# Shaping a nanobody against the UPF0235 protein C0608_04905

The target is C0608_04905, a UPF0235 family protein from a Deltaproteobacteria bacterium.

Target sequence: MPALPPWLTSSPDGLLLSIWAKPRASRTKLAGERDGALAVALAAPPVDGEANAELVKFFSKLLGTPKKNISVAKGATGRSKTLLISGVSEEEALKILTAY

The binder is a 126-residue nanobody, numbered sequentially along its chain rather than by an antibody scheme.

Starting design: QVQLVESGGGSVQAGGSLRLSCAASGNIDSVNSVGWFRQAPGKEREGVAALFTPLEKTYYADSVKGRFTVSLDNAKNTVYLQMNSLKPEDTALYYCAAVRGGKLDYLLKPEAYEYWGQGTQVTVSA

Structure prediction before any mutation:
Amino acid sequence: MPALPPWLTSSPDGLLLSIWAKPRASRTKLAGERDGALAVALAAPPVDGEANAELVKFFSKLLGTPKKNISVAKGATGRSKTLLISGVSEEEALKILTAY
Amino acid sequence: QVQLVESGGGSVQAGGSLRLSCAASGNIDSVNSVGWFRQAPGKEREGVAALFTPLEKTYYADSVKGRFTVSLDNAKNTVYLQMNSLKPEDTALYYCAAVRGGKLDYLLKPEAYEYWGQGTQVTVSA
């Protein structure tokens, strides 16, 4: 079983995904890694509520799970954030998140 | 519901080109994969090309690599299939398909897809 990257861990409540958010992008996309977190360019202004909503929307579509299955568990303010994600397996999430 | 409408089919001589369009409408916000499939008479529907939209990654059947290109126009919610260097064996009914929870290993598999267009005929004469 391959080792998980530092930005992805399993928990009893679902997958924990560590994010470094970069606002003001023209399009939301995966942008590599920063300091052990998954870097994400966001098509959102640097306003925390809008940034969090854009992250939830993006990962819901990317991982194929409803928005209600994704929440911001840590870092609702600031660029360093943790998402809690359910409704997708660890294996499938890893395949998608490393396919870019 | 998601509605898919293909267009751009037609007849062409071998070596020619066609561009198929797949216009998507309805509740498309959660669609994350679009595939092109084809079915010749008496044969099973087979995957031709697919697009995993959140990563803009494309996948192709070996038989069409280098000749076919899939692309997306987000403003028009339309996926294109550019078909170059067409061969008689490309003759088929071409379908656009979409799904909300596409899995990367299965994007060329018809059974992975939830929504289907009516198809557009492509005929390539020798």

The site on the target is largely helical. F58, K61, L62 and L63 lie in one helical stretch and E92, K95 and I96 in another, alongside strand residue L30 and loop residues R27, G64, A99 and Y100.

All structures and binding effects here are model predictions, not experimental findings. Each mutant is built on the current lead, the best design so far, and compared with it.

## Mutant 1: positions 52 and 101

The binder's swaps are F to Y at position 52, in CDR2, and G to L at position 101, in CDR3. F52 rests against target L62 and I96, while G101 only grazes target G64.

The pair is predicted to be roughly neutral and is not kept. Y52 hydrogen-bonds to the backbone of target K61 and L62 but leaves I96, and L101 covers target G64, T65 and P66. Binder K103 gains polar contacts, while binder L55 and K57 stop packing against target A99. Gains and losses may simply cancel.

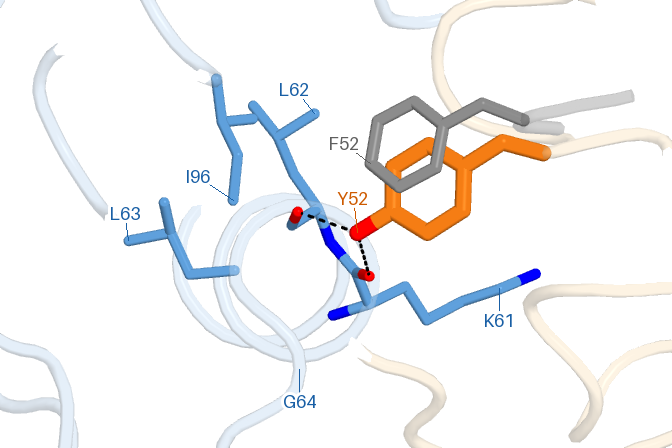
F to Y at position 52 near target K61, L62 and I96, with the old side chain gray, the new one orange and target residues blue. These views use one predicted model apiece and draw its polar contacts as dashes; the text counts only contacts that most of the models share.

## Mutant 2: position 57

K to L at position 57 replaces a CDR2 lysine that lies against target A99 and hydrogen-bonds to its backbone.

This mutant comes out far ahead in the prediction and becomes the current lead. The contacts don't explain why: L57 only brushes A99, the hydrogen bond is gone, and binder L55 loses its packing there too. Possibly a medium-sized, uncharged side chain is easier to accommodate at this edge than a charged one.

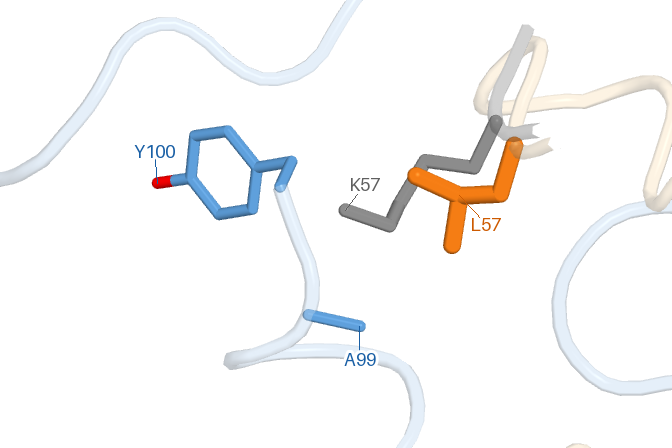
K to L at position 57, beside target A99 and Y100.

## Mutant 3: positions 31 and 101

Here V to I at position 31, in CDR1, joins G to Y at position 101. The old residues make only glancing contact, V31 with target K61 and G101 with target G64.

The mutant ranks lower and is set aside. I31 remains marginal, while Y101 spreads over target G64, T65 and P66. Covering more of the target evidently need not help, though neither swap can be singled out.

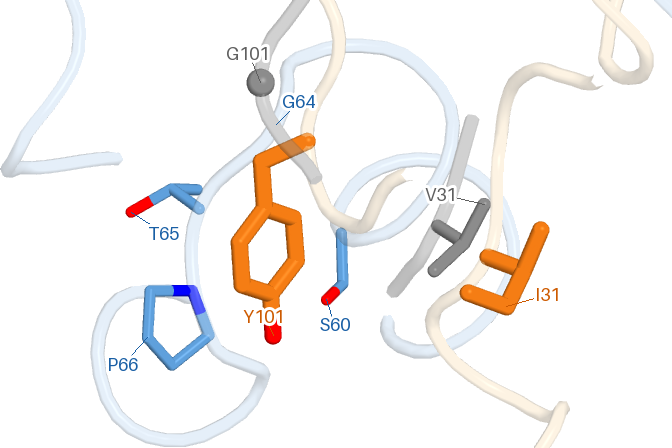
V to I at position 31 and G to Y at position 101, with target S60, G64, T65 and P66.

## Mutant 4: positions 28 and 52

I to T at position 28 changes a CDR1 residue that skims target K61. F to T at position 52 replaces the ring lying on target L62 and I96.

Together they are predicted to be highly damaging, so the lead stands. The model finds no convincing way to dock this mutant. Threonine is probably too short to bridge those two hydrophobic residues, although position 28 may contribute.

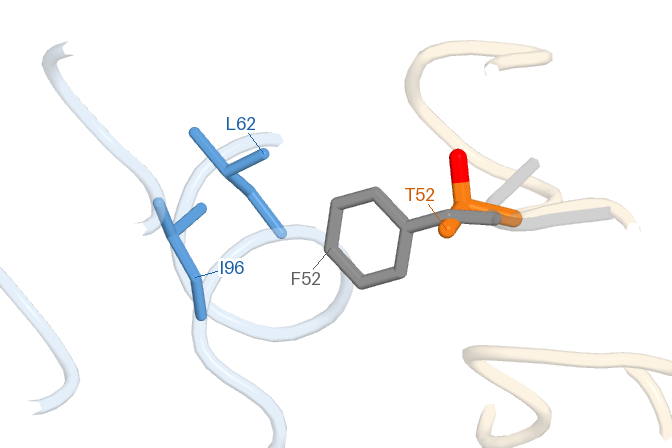
F to T at position 52, overlaid on the lead's pose with target L62 and I96.

## Mutant 5: positions 32 and 54

This mutant carries N to D at position 32, in CDR1, and P to Y at position 54, in CDR2. N32 sits against target K61 and hydrogen-bonds to its backbone, while P54 nestles against target K61 and L62.

It falls far behind in the prediction and is dropped, with no reliable binding mode. Aspartate lacks asparagine's side-chain hydrogen-bond donor, and tyrosine needs much more room than proline. Either could be the problem.

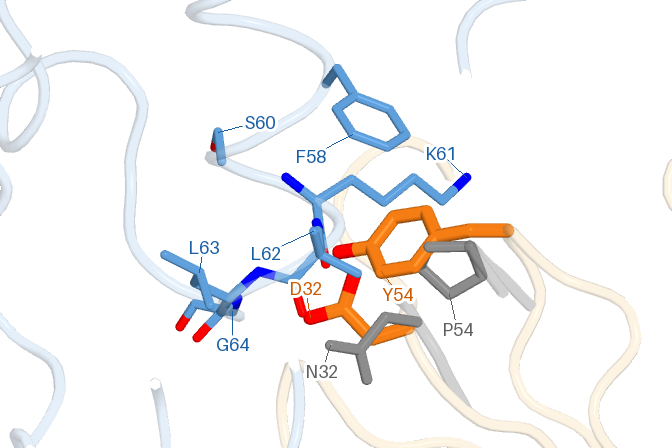
N to D at position 32 and P to Y at position 54, overlaid on the lead's pose with target F58, K61 and L62.

## Mutant 6: positions 31 and 32

The swaps are V to D at position 31 and N to Y at position 32. V31 hardly reaches target K61, whereas N32 both touches it and bonds to its backbone.

Binding is predicted to weaken sharply, and the lead is unchanged. The binder's placement becomes uncertain. A large ring may not fit where the small amide meets the target backbone, and the new charge beside it could also interfere.

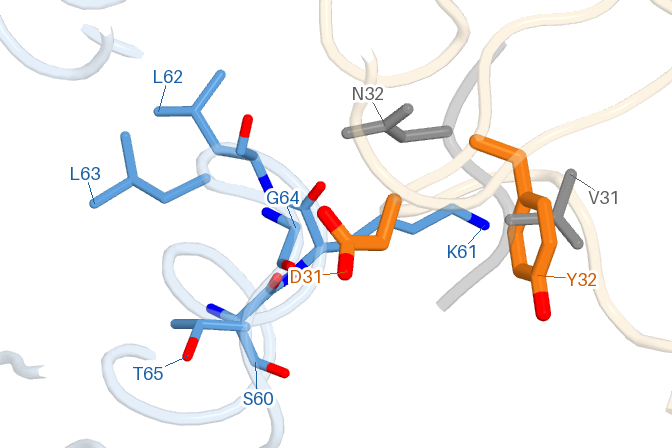
V to D at position 31 and N to Y at position 32, overlaid on the lead's pose with target residues S60 through T65.

## Mutant 7: position 54

P to L at position 54 is the only swap, altering the proline that meets target K61 and L62.

It is predicted to be strongly deleterious and is not carried forward. L54 keeps those neighbors and also reaches target F58, so the contacts alone don't account for the drop. Leucine may extend too far for the space, or disturb the shape of CDR2.

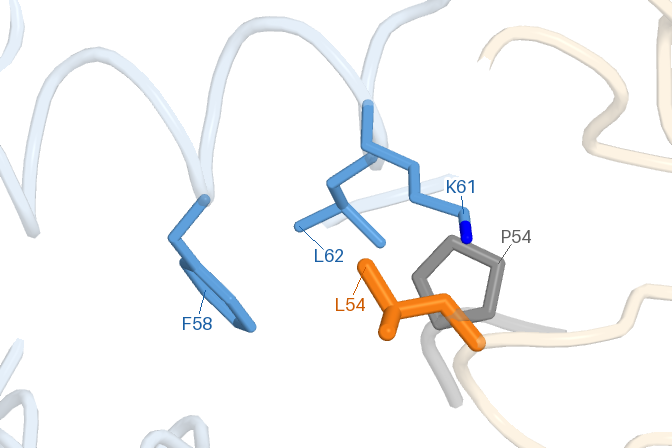
P to L at position 54, with target F58, K61 and L62.

## Mutant 8: positions 55 and 103

L to S at position 55 is paired with K to E at position 103. In the current lead, L55 of CDR2 sits among target L30, L62, I96 and Y100, and K103 of CDR3 leans on target E92.

The mutant ranks far lower and is discarded. No dependable complex emerges. Serine would leave a hydrophobic patch poorly covered, and glutamate would bring a negative charge up to E92, so both are plausible causes.

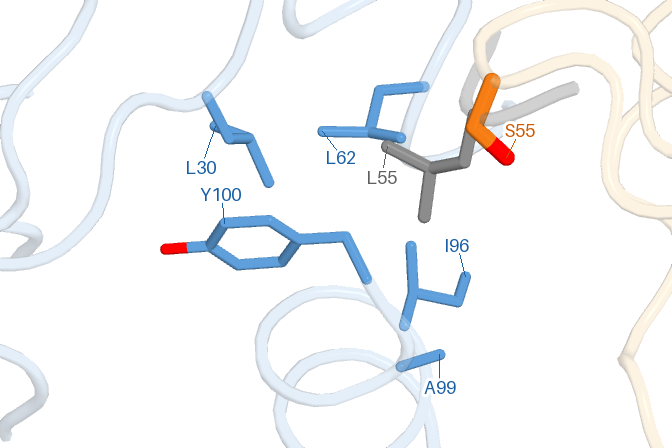
L to S at position 55, overlaid on the lead's pose with target L30, L62, I96 and Y100.

## Mutant 9: positions 57 and 104

Two leucines change: L to F at position 57 and L to F at position 104. L57 lightly touches target A99. L104, in CDR3, contacts target I96 and makes a backbone hydrogen bond to target E92.

The prediction puts this mutant far behind, leaving the lead in place. Its docking is unresolved, but a rigid ring at either position might crowd the target surface.

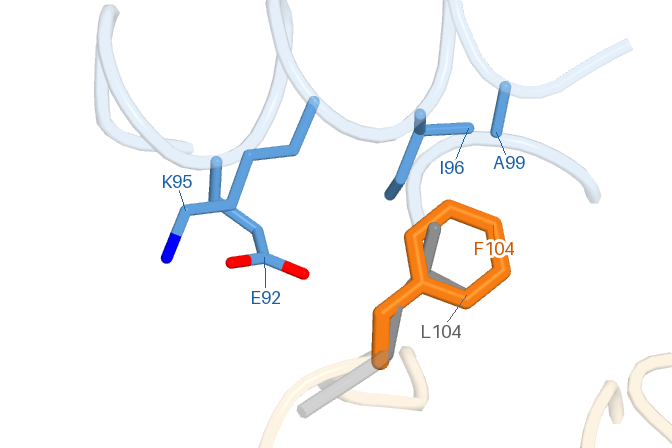
L to F at position 104, overlaid on the lead's pose with target E92, K95, I96 and A99.

## Mutant 10: positions 54 and 101

This time P to V at position 54 comes with G to N at position 101. P54 lies against target K61 and L62, and G101 just reaches target G64.

The combination is predicted to be beneficial and becomes the current lead. V54 adds target F58 to its neighbors, and N101 settles against G64. Leucine at position 54 reached the same residues, so valine's shorter shape may fit better, though the credit could also belong to N101.

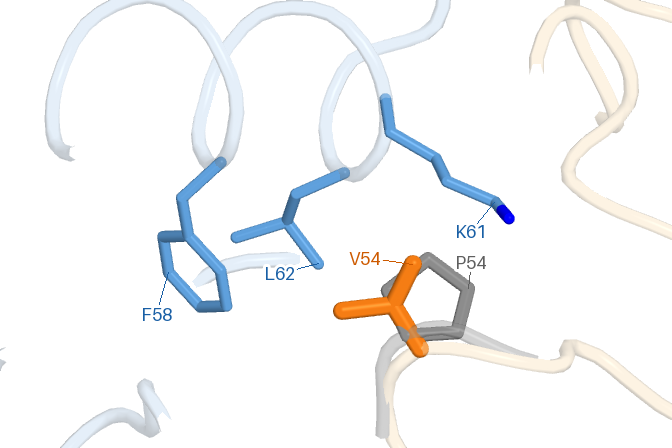
P to V at position 54, with target F58, K61 and L62.

## Mutant 11: positions 101 and 105

Both swaps fall in CDR3: N to W at position 101 and D to A at position 105. N101 rests on target G64, while D105 lies against target K95 and forms a salt bridge with it.

The pair is predicted to weaken binding greatly and is not kept. The model cannot place the binder with confidence. Alanine cannot form the salt bridge, and tryptophan may be too bulky beside G64.

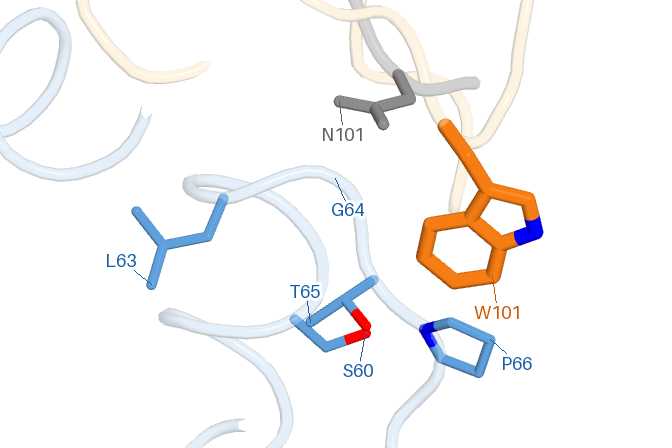
N to W at position 101, near target L63, G64, T65 and P66.

## Mutant 12: positions 31 and 100

V to I at position 31 now accompanies R to T at position 100, in CDR3. Both old residues are peripheral, V31 skimming target K61 and R100 skimming target G64.

This mutant ranks higher and takes over as the current lead. The new side chains stay peripheral, but binder D29 gains a backbone hydrogen bond to target K61. The benefit may be indirect, through how the loops settle, and cannot be assigned to one swap.

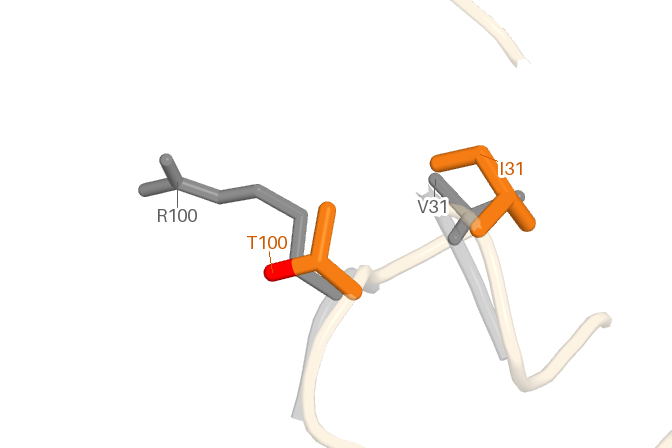
V to I at position 31 and R to T at position 100, with no target residue close enough to be drawn.

## Mutant 13: position 32

N to L at position 32 replaces the amide that touches target K61 and hydrogen-bonds to its backbone.

On its own, this swap is predicted to be severely damaging, and the lead keeps N32. No trustworthy docking is found. Leucine is similar in size but its side chain cannot hydrogen-bond, which suggests that asparagine's precise polar contact matters.

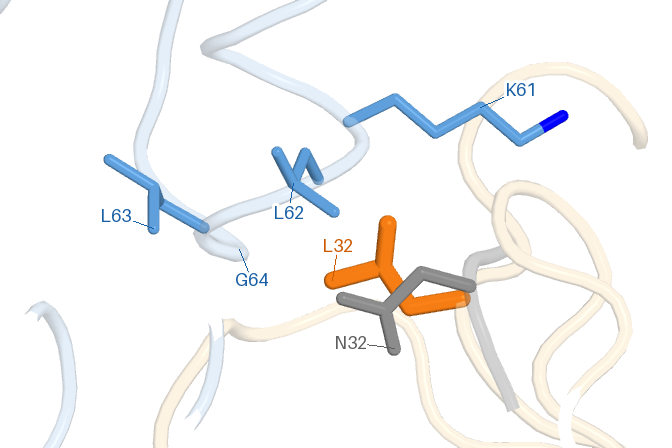
N to L at position 32, overlaid on the lead's pose with target K61, L62, L63 and G64.

## Mutant 14: positions 32 and 52

N to H at position 32 is combined with F to G at position 52. N32 holds the backbone of target K61, and F52 spans target L62 and I96.

The mutant comes out far behind in the prediction and is dropped. Its binding mode is unclear. Glycine would leave a gap where the ring sat, and histidine may not reproduce asparagine's hydrogen-bond geometry.

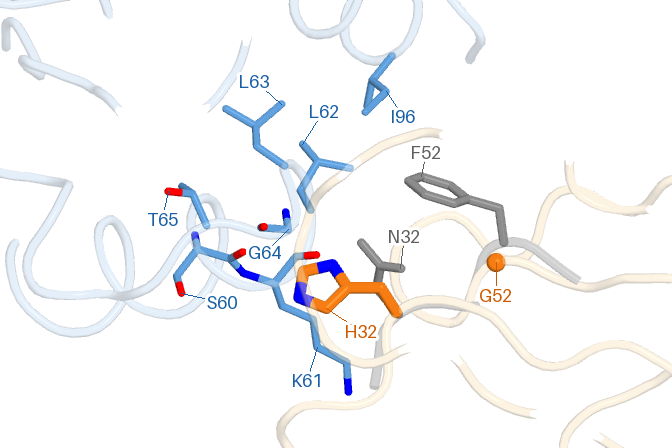
N to H at position 32 and F to G at position 52, overlaid on the lead's pose with target K61, L62 and I96.

## Mutant 15: positions 53 and 57

In CDR2, T to L at position 53 joins L to W at position 57. T53 grazes target K61, and L57 grazes target A99.

These swaps are predicted to be strongly deleterious, so the lead holds. The model settles on no credible complex. The slight original contacts explain little, but the extra bulk might distort the loop carrying binder F52, V54 and L55.

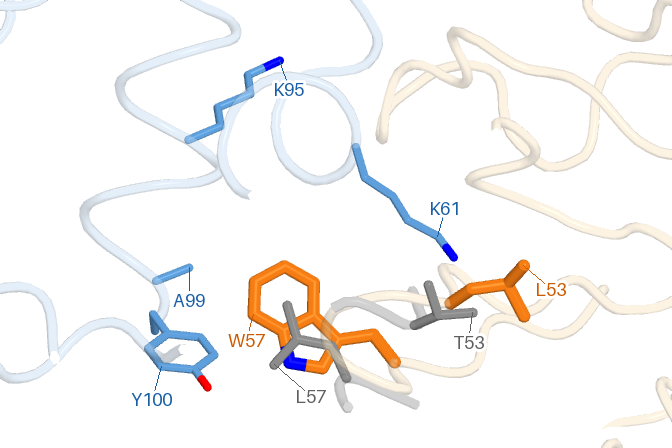
T to L at position 53 and L to W at position 57, with target K61, K95, A99 and Y100.

## Mutant 16: positions 53 and 104

The swaps here are T to E at position 53 and L to F at position 104. T53 is at the fringe of target K61. L104 lies on target K95 and I96, with a backbone hydrogen bond to target E92.

The mutant ranks much lower and is set aside. E53 forms a salt bridge with K61 and F104 extends to target A99, but the E92 hydrogen bond disappears. Binder L55 also loses its packing on I96, as does binder D105 on K95. The ring may wedge these surfaces apart, though E53 could share the blame.

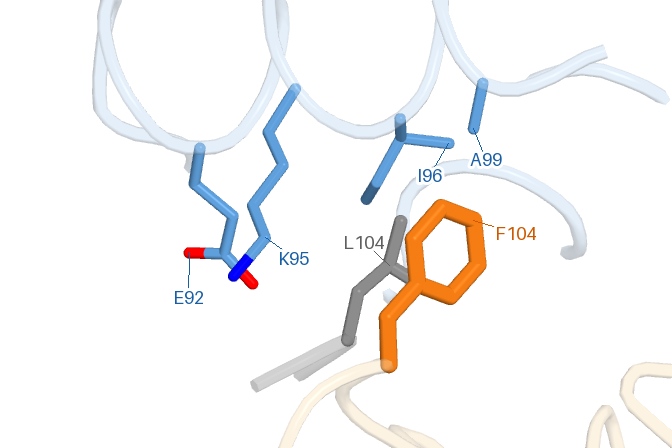
L to F at position 104, with target E92, K95, I96 and A99.

## Mutant 17: positions 54 and 100

V to P at position 54 and T to R at position 100 restore two starting residues. V54 contacts target F58, K61 and L62, while T100 scarcely meets target G64.

The reversal is predicted to weaken binding and is not kept. P54 no longer reaches F58, R100 remains marginal, and binder L104 loses its packing on target K95. This supports V54 and T100 as a pair without separating their effects.

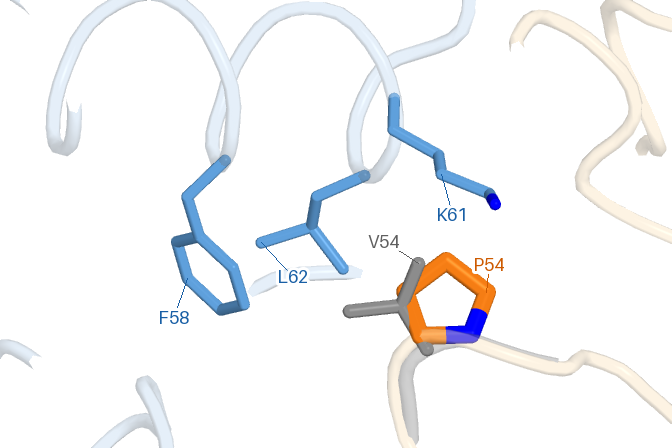
V to P at position 54, with target F58, K61 and L62.

## Mutant 18: positions 55 and 104

L to M at position 55 comes with L to S at position 104. L55 touches target L62, I96 and Y100. L104 covers target K95 and I96 and bonds through the backbone to target E92.

The prediction places this mutant far behind, and the lead stays. No reliable arrangement of the complex emerges. Serine probably leaves I96 less well covered, and flexible methionine may not match leucine's branched shape.

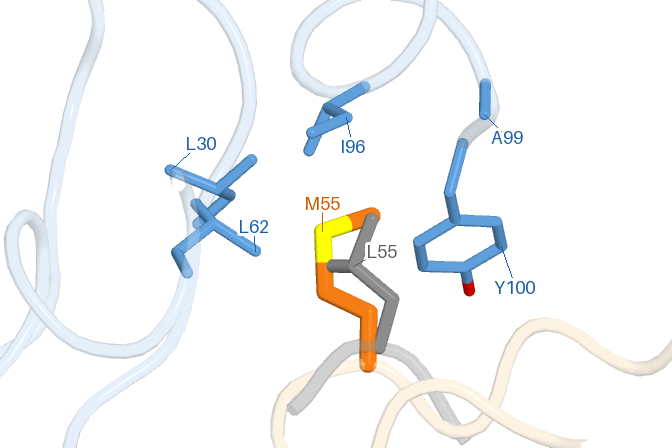
L to M at position 55, overlaid on the lead's pose with target L30, L62, I96 and Y100.

## What this target wants

The best design overall is mutant 12, which ranks far higher than the start and has a confidently predicted interface. It carries V to I at position 31, P to V at 54, K to L at 57, R to T at 100 and G to N at 101.

Final design: QVQLVESGGGSVQAGGSLRLSCAASGNIDSINSVGWFRQAPGKEREGVAALFTVLELTYYADSVKGRFTVSLDNAKNTVYLQMNSLKPEDTALYYCAAVTNGKLDYLLKPEAYEYWGQGTQVTVSA

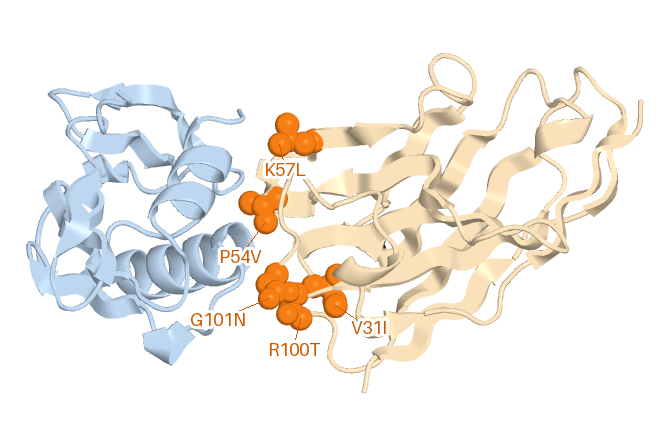
The final complex, with the target pale blue, the binder pale orange and side chains that differ from the start as orange spheres.

The predictions favor a closely fitted hydrophobic center. Binder F52 spans target L62 and I96, compact V54 meets target F58, K61 and L62, and L55 and L104 converge on target I96. Position 52 appears to need an aromatic ring, with tyrosine tolerated in one pairing.

Around that center, they favor specific polar contacts. Binder N32 hydrogen-bonds to the backbone of target K61, which also receives a backbone bond from binder D29. Binder D105 pairs with target K95, and K103 sits by target E92. At the binder's edges, leucine is strongly preferred to lysine at 57, while I31, T100 and N101 have support only in combination.

The clearest swaps to avoid are leucine at binder positions 32 and 54, each predicted to be highly damaging alone. Paired swaps also argue against replacing N32 at all, shrinking F52, L55 or L104, removing or reversing the charges at 103 and 105, and putting aromatic rings at 54, 57, 101 or 104. On this surface, the predictions favor side chains of the right size over those that simply touch more.